Designing a minibinder against the flagellar secretion chaperone FliS

The binder covers a helical face of FliS, from Clostridia, where greasy side chains are interspersed with acidic and basic ones. FliS is the chaperone that holds flagellin, the flagellar filament protein, before its export. Every structure and every change in binding described here is computed by a model, not measured at the bench.

Target, FliS (possibly one domain of it): MNNSYRAYMQSQVMTAPKEKLVIMMYDGILRFARGAKEACLRNDIEEANRNLIKAQSIVGELMGSLNFEAGDIAKSLFLLYDYMHRRLIEANVKKDPEIIEEVCGMAAELKEAWQQSLKALKEAPTEADAGG
Starting binder, 84 residues: MSSVFSEEEIIAIARAVEEAVRKLIEDPDNGEAALVLLYHIIKIYLRYFRRRKGERTSEEEEIISFLERLLEELEEYLRERRRR

A model of the two together, with the target as the first chain:
Amino acid sequence: MNNSYRAYMQSQVMTAPKEKLVIMMYDGILRFARGAKEACLRNDIEEANRNLIKAQSIVGELMGSLNFEAGDIAKSLFLLYDYMHRRLIEANVKKDPEIIEEVCGMAAELKEAWQQSLKALKEAPTEADAGG
Amino acid sequence: MSSVFSEEEIIAIARAVEEAVRKLIEDPDNGEAALVLLYHIIKIYLRYFRRRKGERTSEEEEIISFLERLLEELEEYLRERRRR
Repeated sequence: MNNSYRAYMQSQVMTAPKEKLVIMMYDGILRFARGAKEACLRNDIEEANRNLIKAQSIVGELMGSLNFEAGDIAKSLFLLYDYMHRRLIEANVKKDPEIIEEVCGMAAELKEAWQQSLKALKEAPTEADAGG
Repeated sequence: MSSVFSEEEIIAIARAVEEAVRKLIEDPDNGEAALVLLYHIIKIYLRYFRRRKGERTSEEEEIISFLERLLEELEEYLRERRRR
């Protein structure tokens, strides 16, 4: 009885874990990038610019969040985000939907990578001993 | 088909990945979650490096081969951890 209550409280922890926030930020990049692609196809330059700037801003926030670790894995991830940031700027200058799709692919793959990493972090199989 | 990554970026990425793997292997309490994330990061980089076949230098090819071997070693390591 108290176990299900405690599990509920922990899943409702008020502060979102840093990893869950990262996944939500990838979803934001995807939403704004797709909106920009649609605007490019309709030749709405101002809407495309607005959406791409928002996607670019989210990538910048991801880069800032990585500085906590200052380690080598964070450096490799920073270089990938920096590349995505530069491609979003180029997509906005050229209004090029293919560059937008490239960044969408990277964001989707990174989201999957973080989900797999989080799965490895939280799982702790305790079914090995059923009896004793 | 213009460059996805410059030659200087490829070198910087390879060095960062090599350092990360080396440190994680030396840590007796290594972070399996960090290795999983790094494995996927390397896969992403290799996918984009391989797409640019036409004008790679021999040095870039050596770096790509190194990352391919590293990816295979990480995959085997993670597969063994998943078994036990």

The covered surface comes from two stretches of the target, roughly 72 to 90 and 102 to 121. Its greasy part includes I73, L77, L79, L80, L110, A113 and W114, with the aromatic Y83 nearby. Its charged part includes D72, K75, R86 and E109. The binder meets this surface with a short loop near its start (V4, F5) and with two helices. On helix 1, E9 pairs with R86 and K23 with D72, while I13, A16 and A20 lie between them. On helix 2, L37, L38, I41 and I44 cover the greasy part, Y45 and Y48 add aromatic rings, and R47 pairs with E109. The rest of the chain makes no listed contact with the target. Each round below mutates the parent sequence, meaning the best design so far.

1. The first round makes one mutation on helix 2 of the binder, Y to F at position 45. It ranks lower, so the parent sequence stays as it is. In the parent sequence, the side chain of Y45 hydrogen-bonds to the backbone of the target's S76 and L80 and also rests against L80. The model gives no clear placement for F45. Phenylalanine keeps the ring but has no hydroxyl, so losing those hydrogen bonds is the likely cost.

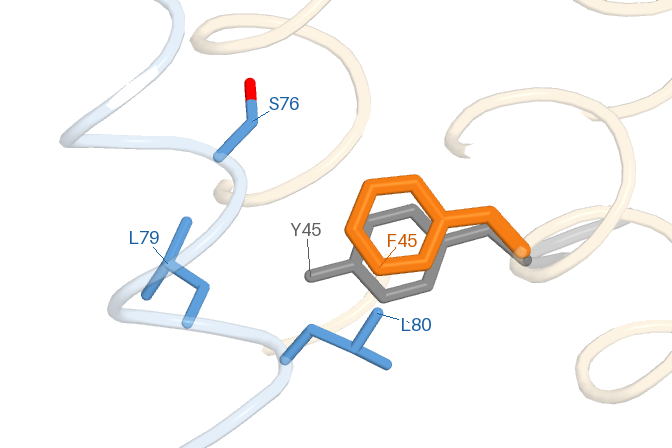
Binder mutation Y to F at position 45, with the old side chain in gray, the new one in orange and target residues S76, L79 and L80 in blue. In every panel, a dashed line is a polar contact in that particular model; some don't hold up in repeat predictions, and the text doesn't count them.

2. Next comes E to K at position 9, near the start of helix 1. This mutation is expected to reduce affinity strongly, and it is dropped. E9 forms a salt bridge with the target's R86, although it also sits near D82, which shares its negative charge. The model does not settle on a position for K9. Lysine would place a positive charge near the positive R86, and that repulsion probably outweighs any relief at D82.

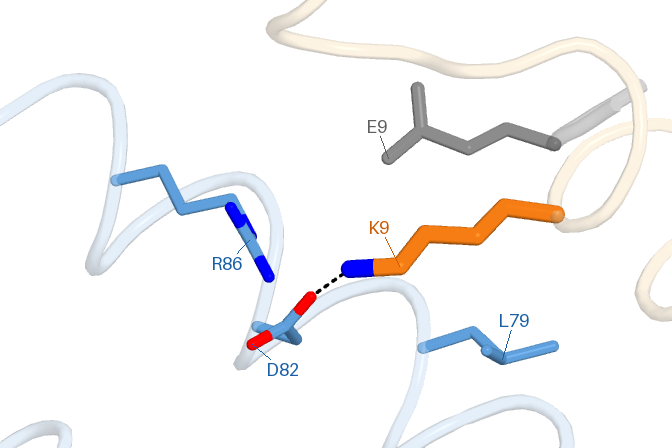
Binder mutation E to K at position 9, beside target residues L79, D82 and R86.

3. This round pairs F to L at position 5, in the loop, with I to K at position 41, on helix 2. The pair ranks far lower, and the parent sequence is kept. F5 had been lying against Y83 of the target and I41 against L77, but neither replacement has a reliable modelled position. A charged lysine facing the greasy L77 is a plausible cause, though the round cannot separate it from the loss of the aromatic ring at position 5.

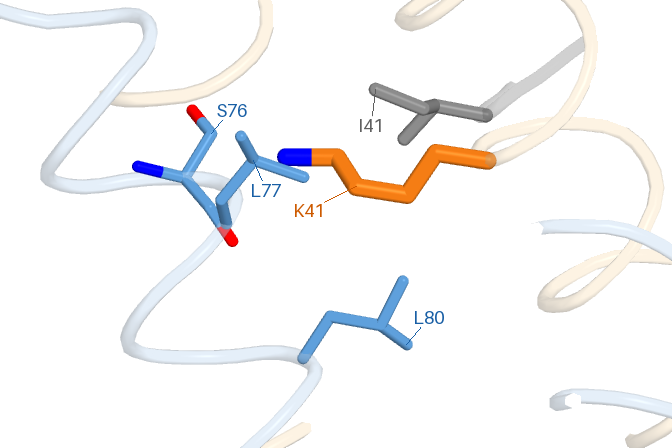
Binder mutation I to K at position 41, near target residues S76, L77 and L80.

4. Two helix 2 positions change together here, I to N at 44 and Y to L at 48. Affinity is expected to fall sharply, so neither mutation is carried forward. I44 nestles among L80, E109 and L110 of the target, while Y48 contacts E102 and M106. The new side chains have no dependable pose. Asparagine is polar and suits the greasy L80 and L110 poorly, which may account for part of the drop; the share due to Y48 remains unknown.

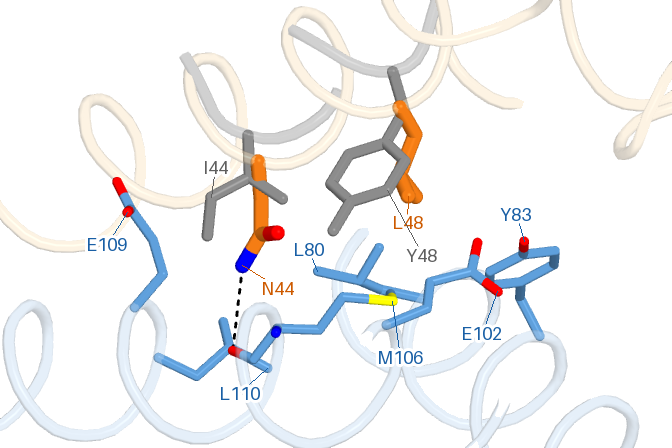
Binder mutations I to N at position 44 and Y to L at position 48, with target residues L80, Y83, E102, M106, E109 and L110.

5. On helix 1, A to G at position 20 is tried alone. It ranks far lower, a large effect for the removal of one methyl group. A20 sits against the target's D72, and the pose of G20 is too uncertain to compare in detail. Glycine has no side chain to fill that space, which is probably part of the reason. The parent sequence is unchanged.

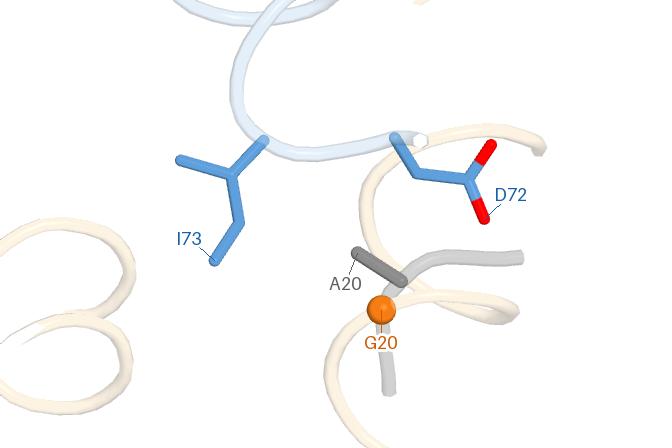
Binder mutation A to G at position 20, near target residues D72 and I73.

6. The loop takes two mutations in this round, S to G at position 3 and F to W at position 5. Together they are expected to enhance affinity, and both enter the parent sequence. S3 had no steady contact with the target, whereas the backbone of G3 now hydrogen-bonds to Y83. W5 keeps the contact with Y83 and adds L80, and on helix 2 the side chain of Y48 gains a hydrogen bond to the backbone of M106. Tryptophan's larger aromatic surface may help, but the two mutations are not separated here.

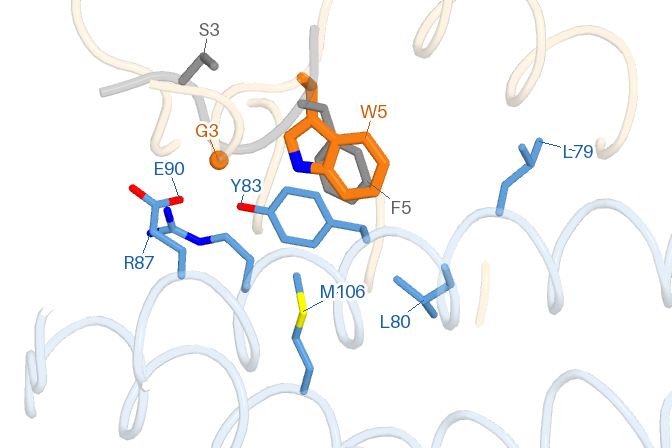
Binder mutations S to G at position 3 and F to W at position 5, the old binder laid onto the new pose, with target residues L79, L80, Y83, R87, E90 and M106.

7. Helix 2 is mutated from H to G at position 40. The change ranks higher, and G40 joins the parent sequence. H40 had rested against A113 and Q116 of the target; G40 only grazes A113. Fewer contacts do not explain a gain. One possibility is that the histidine was too bulky for this spot, but the contacts alone cannot confirm it.

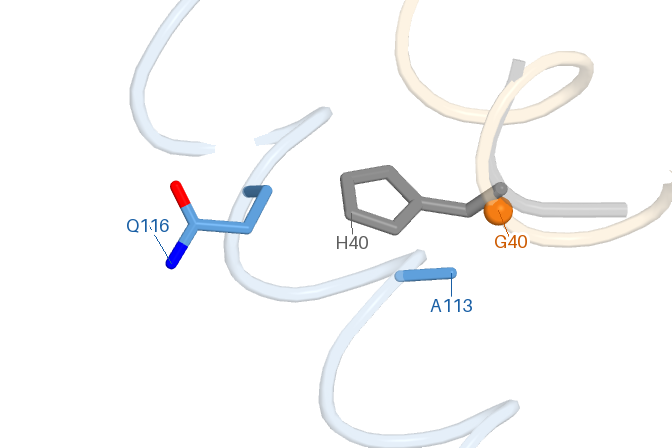
Binder mutation H to G at position 40, facing target residues A113 and Q116.

8. G to A at position 3 is combined with I to L at position 44. The double mutant ranks far lower and is set aside. A3 loses the light touches that G3 made with Y83, R87 and E90. L44 still covers L80, E109 and L110 and even reaches M106, so contact at that position is not what is missing. Y48 also loses its hydrogen bond to the backbone of M106. The different shape of leucine may disturb the fit, but blame cannot be divided between the two mutations.

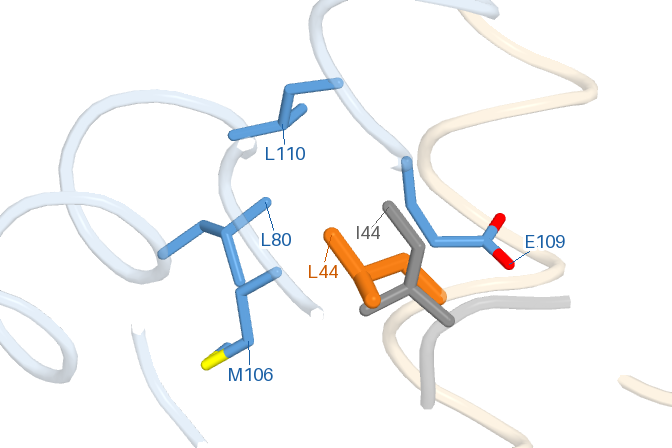
Binder mutation I to L at position 44, among target residues L80, M106, E109 and L110.

9. The pair here is K to R at position 23 on helix 1 and Y to F at position 45 on helix 2. Predicted affinity drops by a large margin, and the parent sequence stands. R23 keeps the salt bridge to the target's D72, as expected when one positive side chain replaces another. F45, however, loses the hydrogen bonds to the backbone of S76 and L80 and has only slight contact with L80. The missing hydroxyl is the likelier problem, in keeping with round 1, though a cost from R23 is not excluded.

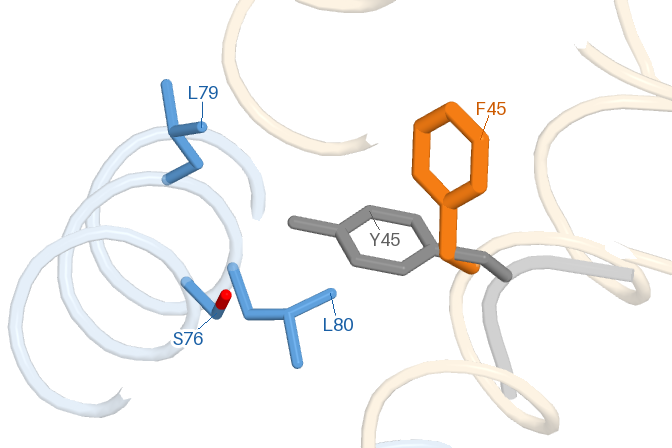
Binder mutation Y to F at position 45 in the later parent sequence, with target residues S76, L79 and L80.

10. Position 3 goes from G to Q and position 47 from R to Y. The combination is expected to reduce affinity, so the parent sequence carries on unchanged. The backbone of Q3 hydrogen-bonds to R86 of the target, A33 gains contact with S117, and the side chain of Y48 bonds to the backbone of E102. Against these gains, Y47 has no steady contact where R47 had paired with E109. Losing that charge pair is a reasonable explanation, but Q3 could also contribute.

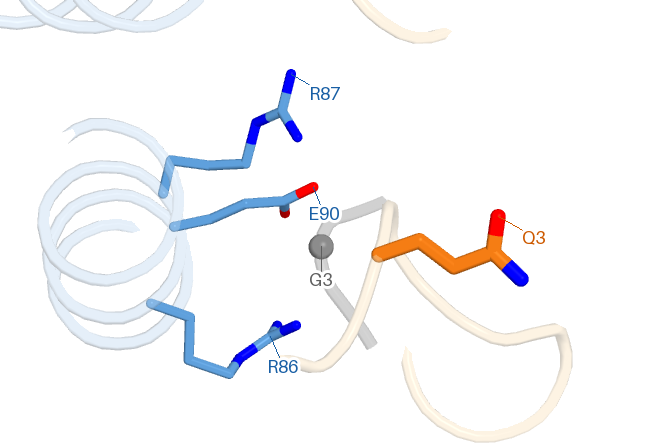
Binder mutation G to Q at position 3, near target residues R86, R87 and E90.

11. Helix 1 receives two larger side chains, V to F at position 17 and A to I at position 20. The result ranks lower, and both are discarded. Local contact actually grows: F17 lies against S76, and I20 touches I73 as well as D72. Elsewhere, Y45 loses its hydrogen bond to the backbone of L80, and Y48 loses the one to the backbone of M106. The added bulk may shift the binder slightly at the expense of helix 2, but which mutation matters more is unclear.

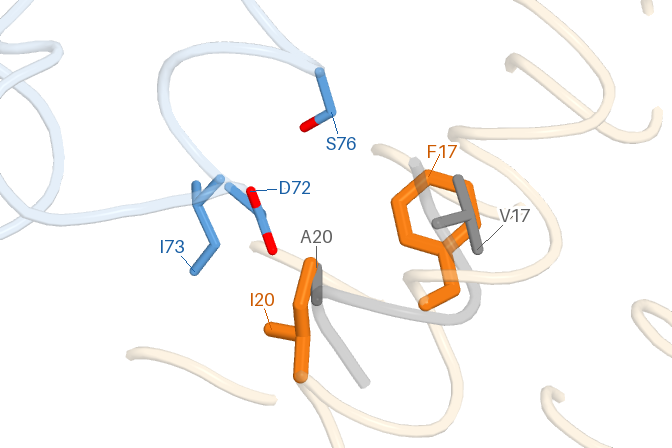
Binder mutations V to F at position 17 and A to I at position 20, with target residues D72, I73 and S76.

12. Position 9 is revisited with E to Y. The mutation ranks far lower, and E9 remains in the parent sequence. The glutamate's salt bridge with R86 cannot be made by a neutral tyrosine, and the model finds no trustworthy position for the new ring. Together with the lysine of round 2, this suggests that a negative charge matters here, even with D82 close by.

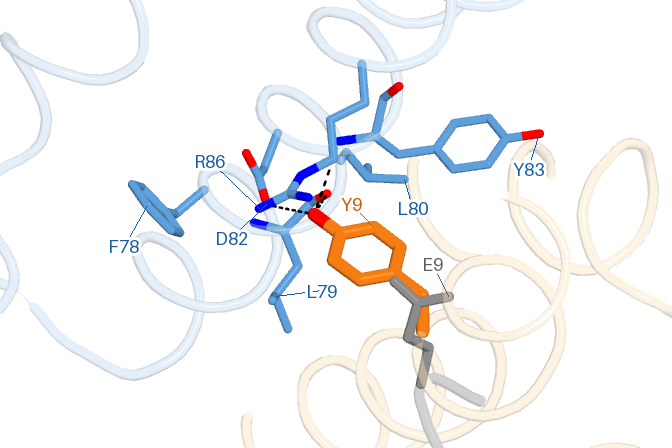
Binder mutation E to Y at position 9, around target residues F78, L79, L80, D82, Y83 and R86.

13. W to F at position 5 restores the starting residue in the loop while G3 and G40 stay in place. It ranks lower, so W5 is retained. F5 touches both Y83 and M106 of the target, and Y48 gains a hydrogen bond to the backbone of E102, so the contact list does not explain the loss. The smaller ring offers less aromatic surface, which may be the reason. This round tests position 5 alone and supports a contribution from tryptophan in round 6.

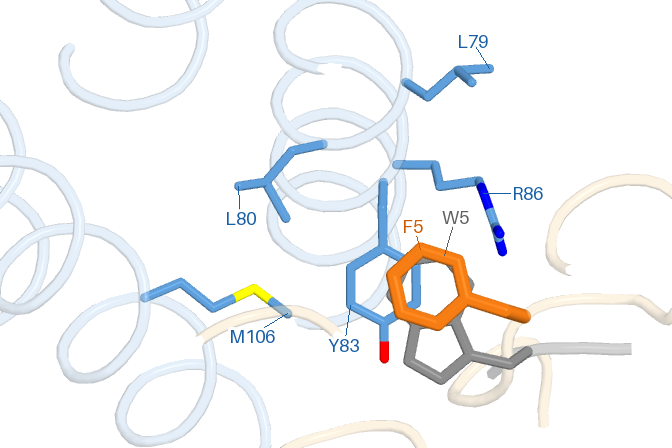
Binder mutation W to F at position 5, with target residues L79, L80, Y83, R86 and M106.

14. V to G at position 4 in the loop is joined by A to E at position 12 on helix 1. The pair is expected to enhance affinity and becomes part of the parent sequence. G4 brushes Y83, R86 and R87 much as V4 did. A12 had only brushed L79, while E12 lies along K75 and L79 and forms a salt bridge with K75. That pairing of opposite charges is a likely source of the gain, although V to G was never tested separately.

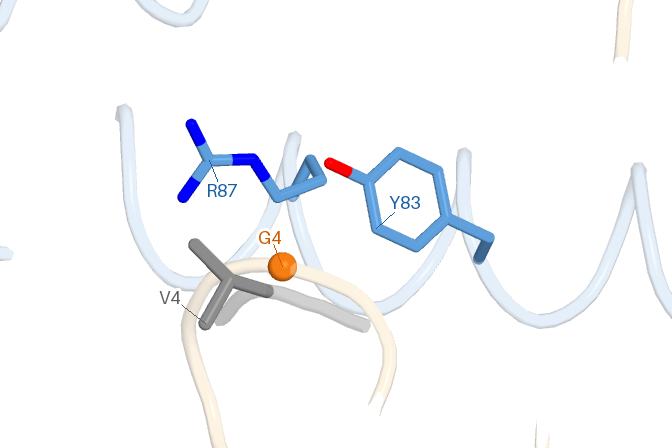
Binder mutation V to G at position 4, near target residues Y83 and R87.

15. I to Q at position 13 on helix 1 is combined with Y to M at position 48 on helix 2. The double mutant ranks far lower and goes no further. Q13 still lies against the target's L79. M48 touches Y83 and M106 but gives up the contact with E102 and the tyrosine's hydrogen bonds to the backbone of M106 and to E109. I44 gains M106, while W5 loses it and Y45 loses its bond to the backbone of L80. Methionine has no hydroxyl to replace the lost bonds, a probable cost, but the effect of Q13 is not isolated.

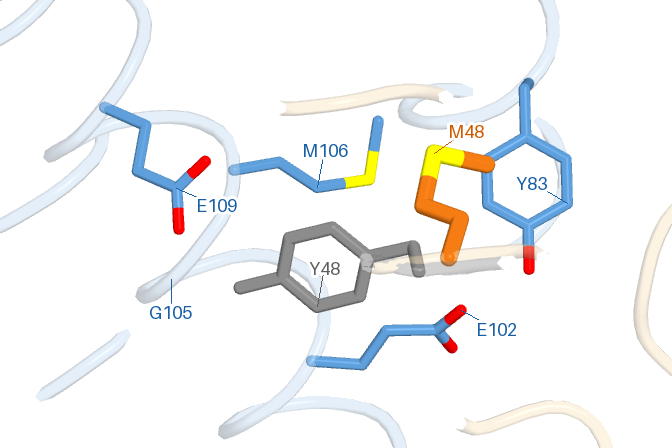
Binder mutation Y to M at position 48, among target residues Y83, E102, G105, M106 and E109.

16. R to Q at position 52 falls in a loop beyond helix 2. It ranks higher and is carried forward. Neither side chain has a steady contact with the target, before or after. The one listed difference is that E9 is no longer placed close to D82, whose charge it shares. The contacts do not show how a distant loop mutation would cause this, so the reason for the gain stays open.

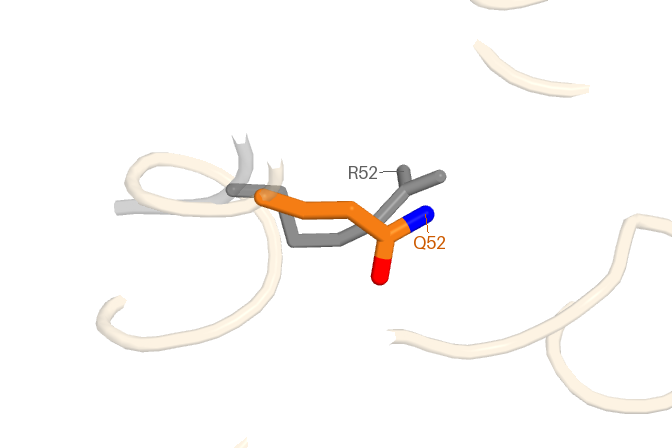
Binder mutation R to Q at position 52, with no target residue close enough to be drawn.

17. Position 20 on helix 1 now changes from A to H. The mutation is expected to reduce affinity, and alanine stays. On paper H20 gains a good deal: hydrogen bonds to S76 and to the backbone of D72, plus contact with K75 and S76 beyond the D72 and I73 that A20 already touches. Meanwhile E19 loses its contact with D72. The new bonds evidently do not compensate in the model, perhaps because the larger side chain is awkward to fit there.

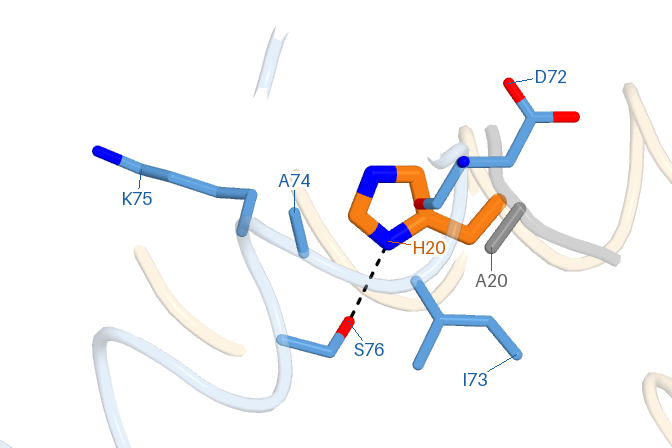
Binder mutation A to H at position 20, with target residues D72, I73, A74, K75 and S76.

18. Helix 2 is mutated from Y to W at position 45. It ranks far lower, and the parent sequence keeps its tyrosine. W45 still rests against L79 and L80 of the target, so greasy contact survives, but the hydrogen bonds to the backbone of S76 and L80 are gone. As with phenylalanine, the missing tyrosine hydroxyl is the simplest explanation.

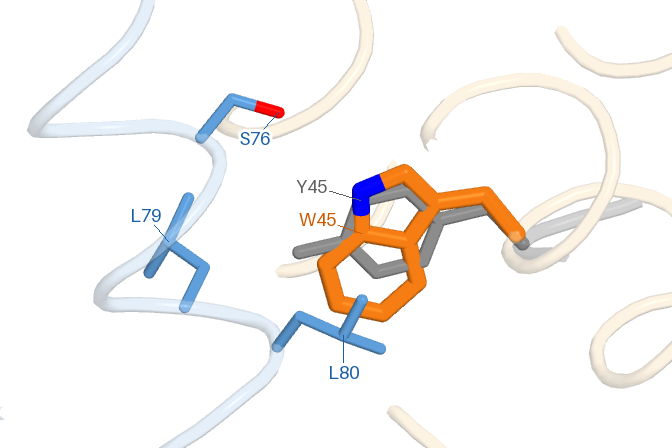
Binder mutation Y to W at position 45, near target residues S76, L79 and L80.

The best design is therefore the parent sequence that emerged from round 16. It differs from the starting binder by S3G, V4G, F5W, A12E, H40G and R52Q, and it ranks far higher than the start, with a confidently predicted interface.

Best design: MSGGWSEEEIIEIARAVEEAVRKLIEDPDNGEAALVLLYGIIKIYLRYFRRQKGERTSEEEEIISFLERLLEELEEYLRERRRR

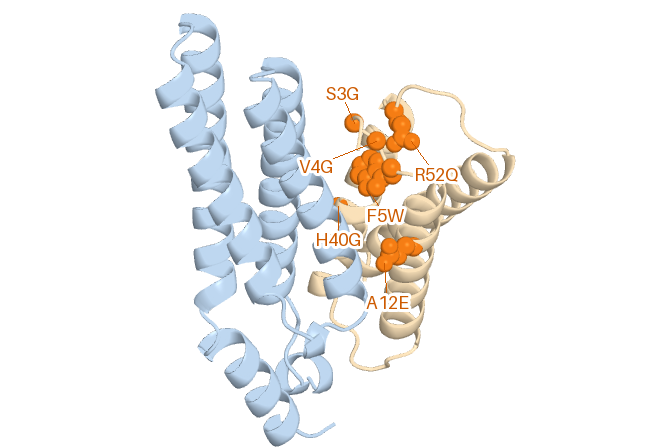
The whole final complex, with the target in pale blue, the binder in pale orange and the side chains that differ from the start as orange spheres.

What this target wants from a binder, as far as the predictions go, is a greasy core framed by well-matched charges. On helix 2, L37, L38, I41 and I44 cover I73, L77, L80, L110, A113 and W114. The predictions favor keeping these positions greasy, and at 44 keeping isoleucine, since the rounds with asparagine or leucine there both rank far lower, each alongside a second mutation.

Tyrosine at position 45 has the clearest support. Phenylalanine and tungsten-sized tryptophan both fail to replace it when tested alone, so both the ring and its hydroxyl appear to matter. Y48, which reaches E102, M106 and E109, also seems worth keeping, but leucine and methionine were tried there only in combination.

Charge should answer charge. A glutamate at 9 suits R86, and both lysine and tyrosine in its place are strongly disfavored. A positive residue at 23 suits D72, and R47 suits E109, though its replacement was not tested alone. Glutamate at 12 is a promising partner for K75; in the final pose it still lies against K75 and L79, but the salt bridge is no longer listed.

Size matters at position 20, where alanine is favored: glycine ranks far lower and histidine lower, and isoleucine did no better in its paired round. In the loop, tryptophan at 5 is favored over phenylalanine against Y83. Glycine at 3 and 4 came in with other mutations, so its own value is uncertain. Glycine at 40 and glutamine at 52 each helped alone, for reasons the contacts do not reveal.

The things to avoid are a polar or charged side chain against the greasy core, a positive charge facing R86, and the assumption that more contacts mean tighter binding. Several mutations here added contacts and still ranked lower.